The target was a DUF5994 family protein from Nocardioides.

Target sequence: MVTSIGPTPTTPRVALRLRMLDDAGGDRGPHGYWWPQSRDLPLELADLVDGMPPAWGNVLRAVYSPPDWDQRVRRVPVARGTIKTGCFPDDDTQRMQLLMWDHRLLSIVVIPAGSDADEAALTLSRGSGHDEARGGA

Starting antibody Fv, with the heavy and light chains each numbered sequentially: VH: QVQLVQSGAEVKKPGASVKVSCKAFGYTFTDHHIHWVRQAPGQGLEWVGWINPKRGTTNYAQKFQGRVTMTRDTSISTAYMELSRLRSDDTAVYYCARFITVPTSLDIWGQGTMVTVSS VL: DIQMTQSPSSVSASVGDRVTIACRASESDDAVVNWYQQRPGKAPQLLIYADFIGQSGVPSRFSGSGSGTDFTLTINSLQPEDFATYYCQQEYDFRLTFGGGTKLEIK

All structures and binding outcomes described here were predicted by computation, and none was tested by experiment.

Under heavy R55K, the predicted interface became stronger than that of the starting design. Heavy Arg55, in CDR-H2, had formed a salt bridge with Asp91 in a target loop, whereas the lysine kept the positive charge but only grazed that residue. Elsewhere, light Ile53 gained packing against target Leu99. The salt bridge thus appeared dispensable, although the local contacts did not explain the improvement. The mutation was carried forward.

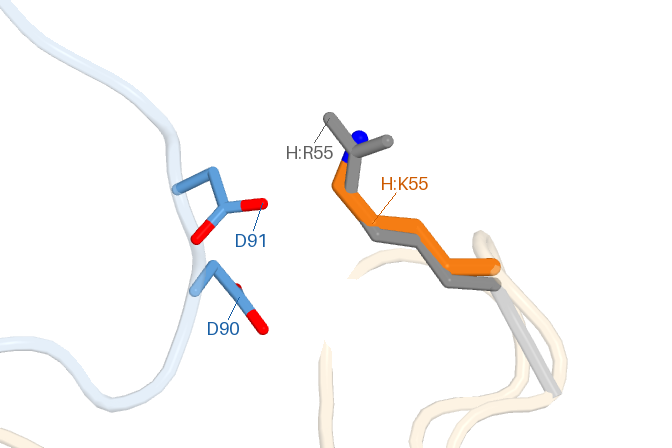
Heavy R55K beside target Asp90 and Asp91, with the old side chain in gray, the new one in orange and the target's residues in blue. These views use one predicted model apiece and draw its polar contacts as dashes; the description keeps to bonds found in a majority of the models.

As far as predicted binding went, heavy V102K/light D30T was strongly detrimental relative to the best design so far. Heavy Val102, in CDR-H3, had packed against target Val63, Gln97, Leu99 and Leu105 and made a backbone hydrogen bond to target Arg61. Light Asp30, in CDR-L1, had rested against target Arg74 and Arg75, forming a salt bridge with the latter. The variant could not be placed reliably on the target. A charge in a largely hydrophobic patch and the removal of an ion pair were both plausible causes, but could not be separated. Neither mutation was kept.

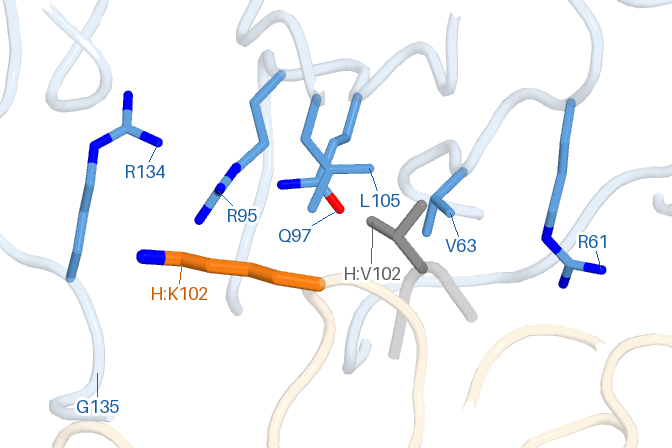
Heavy V102K with nearby target residues, including Arg61, Val63, Gln97 and Leu105.

For this binder, light V32I was predicted to hinder binding. Light Val32, in CDR-L1, had packed against target Arg61, and the larger isoleucine reached target Lys84 as well. Heavy Thr101 also gained a hydrogen bond to target Gln97. However, heavy His33 and Asn52 lost their hydrogen bonds to target Asp90, and light Asp29 lost its backbone hydrogen bond to target Arg74. The extra bulk may have shifted the Fv enough to disturb these polar contacts. Valine was retained.

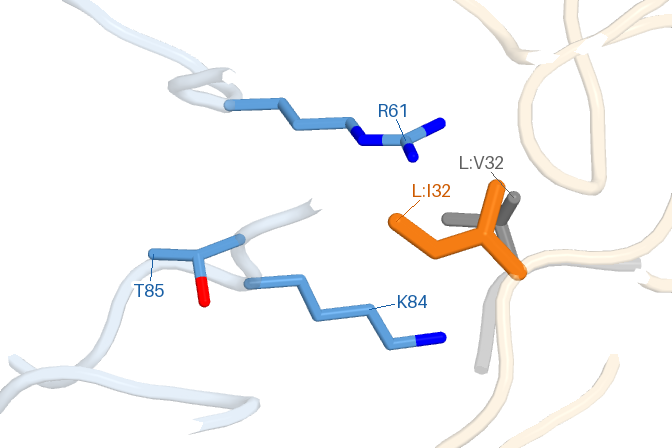
Light V32I with target Arg61, Lys84 and Thr85.

With light A31Q/F52I, the modelled binder held the target far less firmly. Light Ala31, in CDR-L1, had made a backbone hydrogen bond to target Lys84, and light Phe52, in CDR-L2, had lain against target Leu60 and Trp101. No dependable binding arrangement emerged for the variant. Crowding by the longer glutamine, loss of the aromatic ring, or both could have been responsible. The pair was discarded.

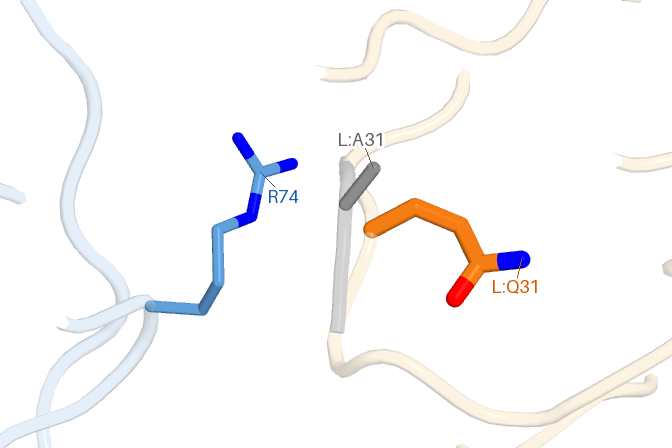
Light A31Q with target Arg74.

Predicted binding strength for the light V32Y variant was far lower than for the best design so far. Where valine had fitted against target Arg61, tyrosine left the position of the Fv uncertain. Together with the isoleucine result, this suggested a confined site in which larger side chains carried larger penalties. Valine again stayed.

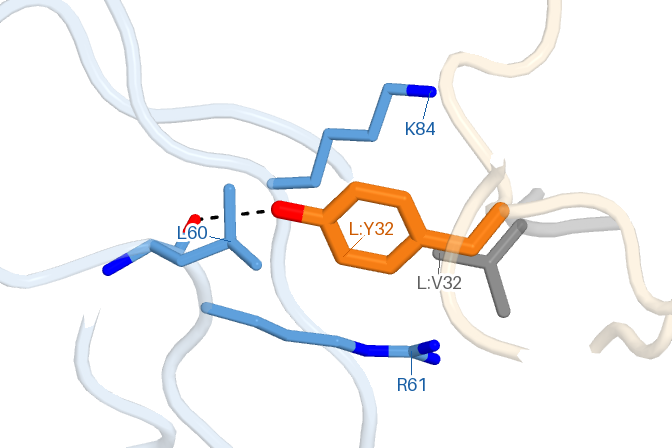
Light V32Y with target Leu60, Arg61 and Lys84.

Heavy H33L weakened computed binding to the target. Heavy His33, in CDR-H1, had packed against target Pro89 and hydrogen-bonded to target Asp90. The leucine variant gave no trustworthy complex from which to read contacts. A leucine side chain cannot form that hydrogen bond, which may explain the decline, and histidine was kept.

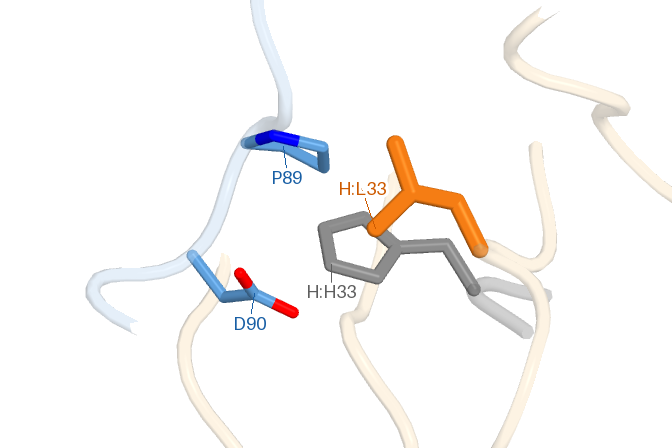
Heavy H33L with target Pro89 and Asp90.

Under light I53S, the predicted interface became much weaker. Light Ile53, in CDR-L2, had covered Leu60, Leu99 and His103 on the target's strands, whereas the serine variant had no well-defined placement. A small polar side chain probably could not shield this largely nonpolar surface. The mutation was dropped.

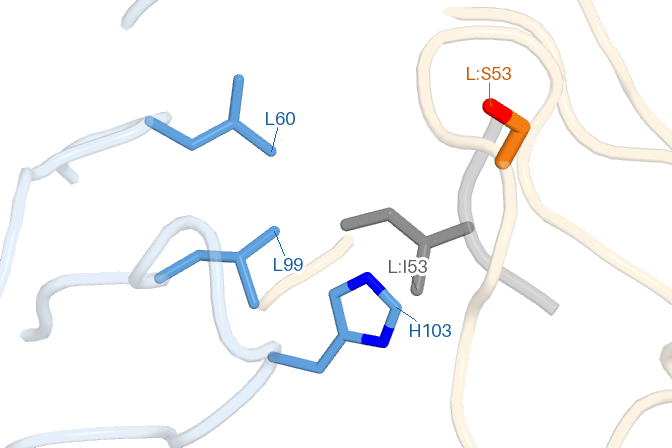
Light I53S, laid onto the earlier design's pose, with target Leu60, Leu99 and His103.

In terms of predicted binding, heavy T104D/light G54L was beneficial. Heavy Thr104, in CDR-H3, had hydrogen-bonded to target Arg61, and aspartate turned this contact into a salt bridge. Light position 54, in CDR-L2, made no consistent target contact as either glycine or leucine, and light Tyr49 lost its packing against target Leu99. The new charge pairing offered one explanation, but neither mutation was tested alone. Both were carried forward.

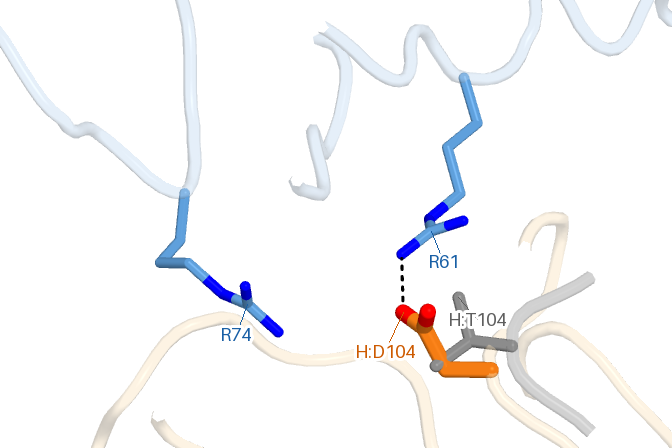
Heavy T104D with target Arg61 and Arg74.

For this binder, light E91W hindered modelled binding. Light Glu91, in CDR-L3, had engaged target Arg74 through a salt bridge and a backbone hydrogen bond. Tryptophan instead leaned on target Pro89, which heavy Trp50 now also reached. The added nonpolar contact apparently did not compensate for releasing the arginine, and glutamate was retained.

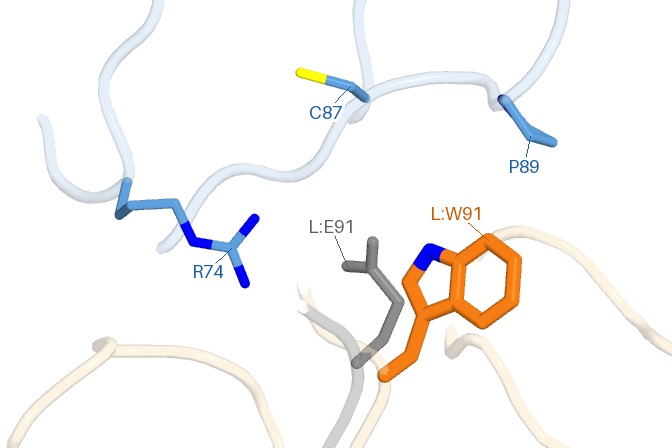
Light E91W with target Arg74, Cys87 and Pro89.

With light I53L, the binder was predicted to hold the target more firmly. In the best design so far, light Ile53 packed only against target His103, while leucine reached target Leu60 and Leu99 as well. Light Tyr49, a framework residue, regained contact with target Leu99 and formed a hydrogen bond to target His103. Because the two side chains are the same size, the gain probably came from leucine's different branching. The mutation was adopted.

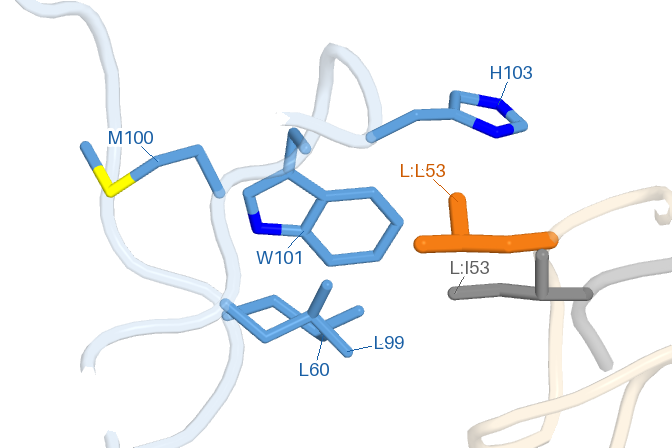
Light I53L with target Leu60, Leu99, Met100, Trp101 and His103.

Computed binding strength for the light L53M/F94L variant fell far below that of the best design so far. Methionine kept the leucine's contacts with target Leu60 and His103 but exchanged Leu99 for Trp101. Light Phe94, in CDR-L3, had spanned target Cys87, Phe88 and Pro89, whereas leucine there touched only Pro89. Heavy Thr101 also gained contact with that proline. Reduced coverage at light position 94 may have contributed, as may a poorer fit of the flexible methionine. Neither mutation was kept.

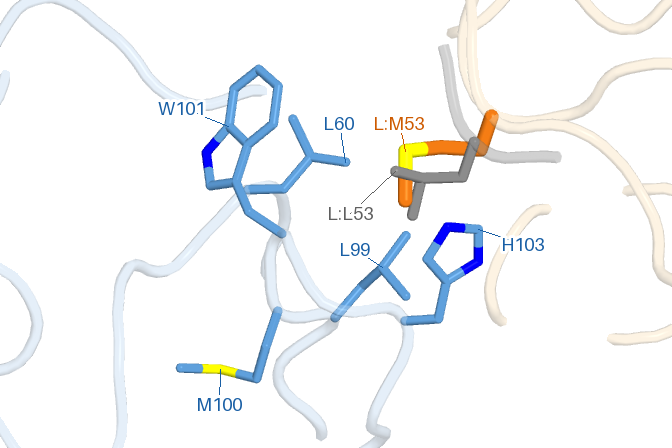
Light L53M with target Leu60, Leu99, Met100, Trp101 and His103.

Light D93N left predicted binding essentially unchanged. Light Asp93, in CDR-L3, had formed a salt bridge with target Arg72 in the starting design, but by this stage it had no persistent target contact, and asparagine had none either. Its charge therefore seemed to matter little in this background. The mutation was not carried forward.

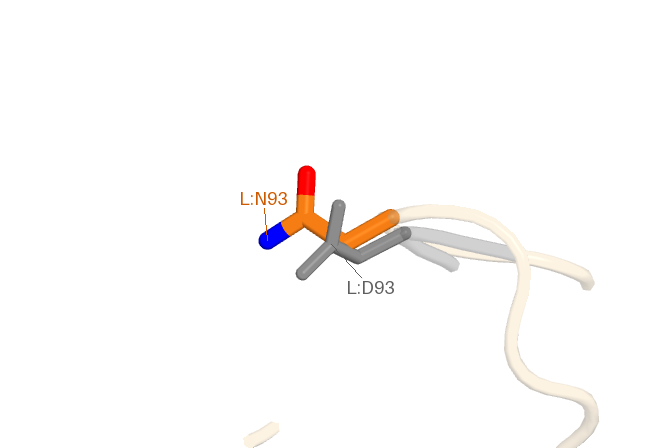
Light D93N, with no target residue close enough to be drawn.

Under heavy P103S, the predicted interface became much stronger. Heavy Pro103, in CDR-H3, had only brushed target Arg61, and serine made similarly faint contact with target Arg61 and Leu99. The larger changes lay elsewhere: backbone hydrogen bonds appeared between heavy Thr101 and target Arg61 and between light Leu54 and target His103, while heavy Val102 lost contact with target Val63. Removing the proline's constraint may have let the loop settle more favorably. The mutation was kept.

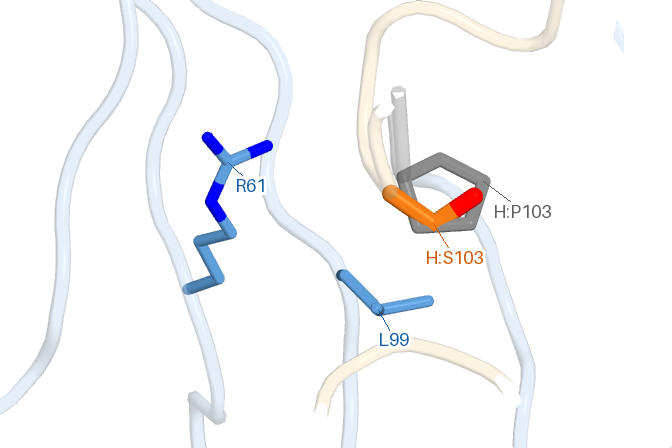
Heavy P103S with target Arg61 and Leu99.

As far as modelled binding went, light A31G/F52P was roughly neutral. Glycine preserved the alanine's backbone hydrogen bond to target Lys84, and proline kept the phenylalanine's contact with target Trp101 but not with Leu60. Light Asp51 lost its salt bridge to target Lys84, while heavy Trp50 gained packing against target Pro89. Gains and losses may have offset each other, and the aromatic ring appeared dispensable, at least in this combination. The pair was not adopted.

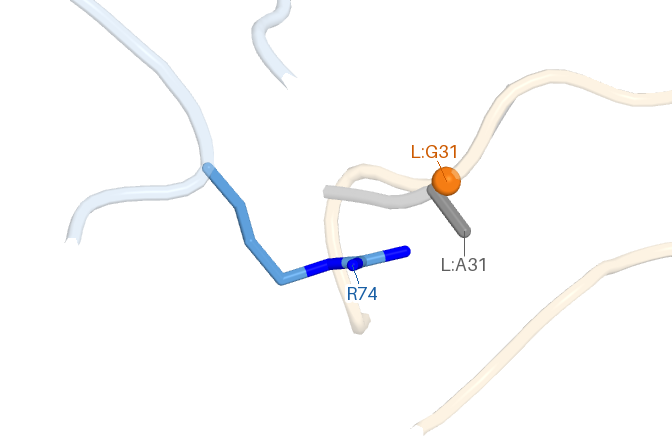
Light A31G with target Arg74.

The best design overall carried heavy R55K/P103S/T104D and light I53L/G54L. It was predicted to bind far better than the starting design, through a confidently modelled interface.

Final sequence: VH: QVQLVQSGAEVKKPGASVKVSCKAFGYTFTDHHIHWVRQAPGQGLEWVGWINPKKGTTNYAQKFQGRVTMTRDTSISTAYMELSRLRSDDTAVYYCARFITVSDSLDIWGQGTMVTVSS VL: DIQMTQSPSSVSASVGDRVTIACRASESDDAVVNWYQQRPGKAPQLLIYADFLLQSGVPSRFSGSGSGTDFTLTINSLQPEDFATYYCQQEYDFRLTFGGGTKLEIK

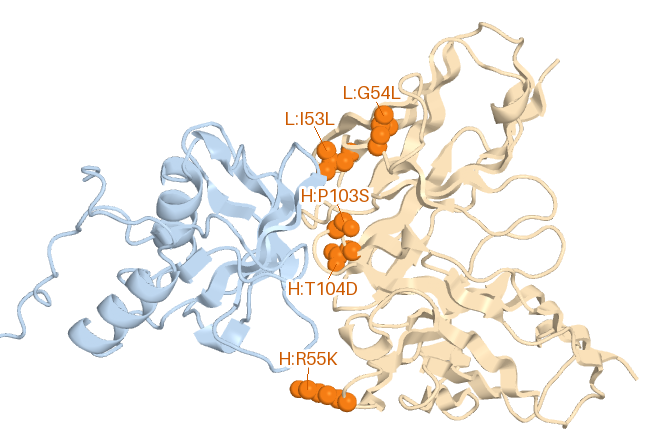
The whole final complex, with the target in pale blue, the binder in pale orange and the side chains that differ from the start as orange spheres.

Taken together, the predictions favored a binder that met the target's basic residues with acidic side chains and covered its nonpolar patches with closely fitting hydrophobic ones. In the final model, heavy Asp104 paired with target Arg61 and light Glu91 with target Arg74. Light Asp30, light Asp51 and heavy Asp31 paired with target Arg75, Lys84 and Arg28, respectively, although their individual contributions were not isolated. Heavy Val102 covered target Leu99 and Leu105, and leucine was the preferred residue at light position 53, against target Leu60, Leu99, Trp101 and His103. Light Phe94 and heavy His33 packed against target Pro89, while heavy His33 and Asn52 hydrogen-bonded to target Asp90. The predictions also favored serine over proline at heavy position 103, lysine over arginine at heavy position 55, and a compact valine at light position 32. They disfavored extra bulk at light position 32, a small polar residue at light position 53, and nonpolar replacements for heavy His33 or light Glu91. Lysine at heavy position 102, glutamine at light position 31 and leucine at light position 94 also warranted caution, though each was seen only alongside a second mutation.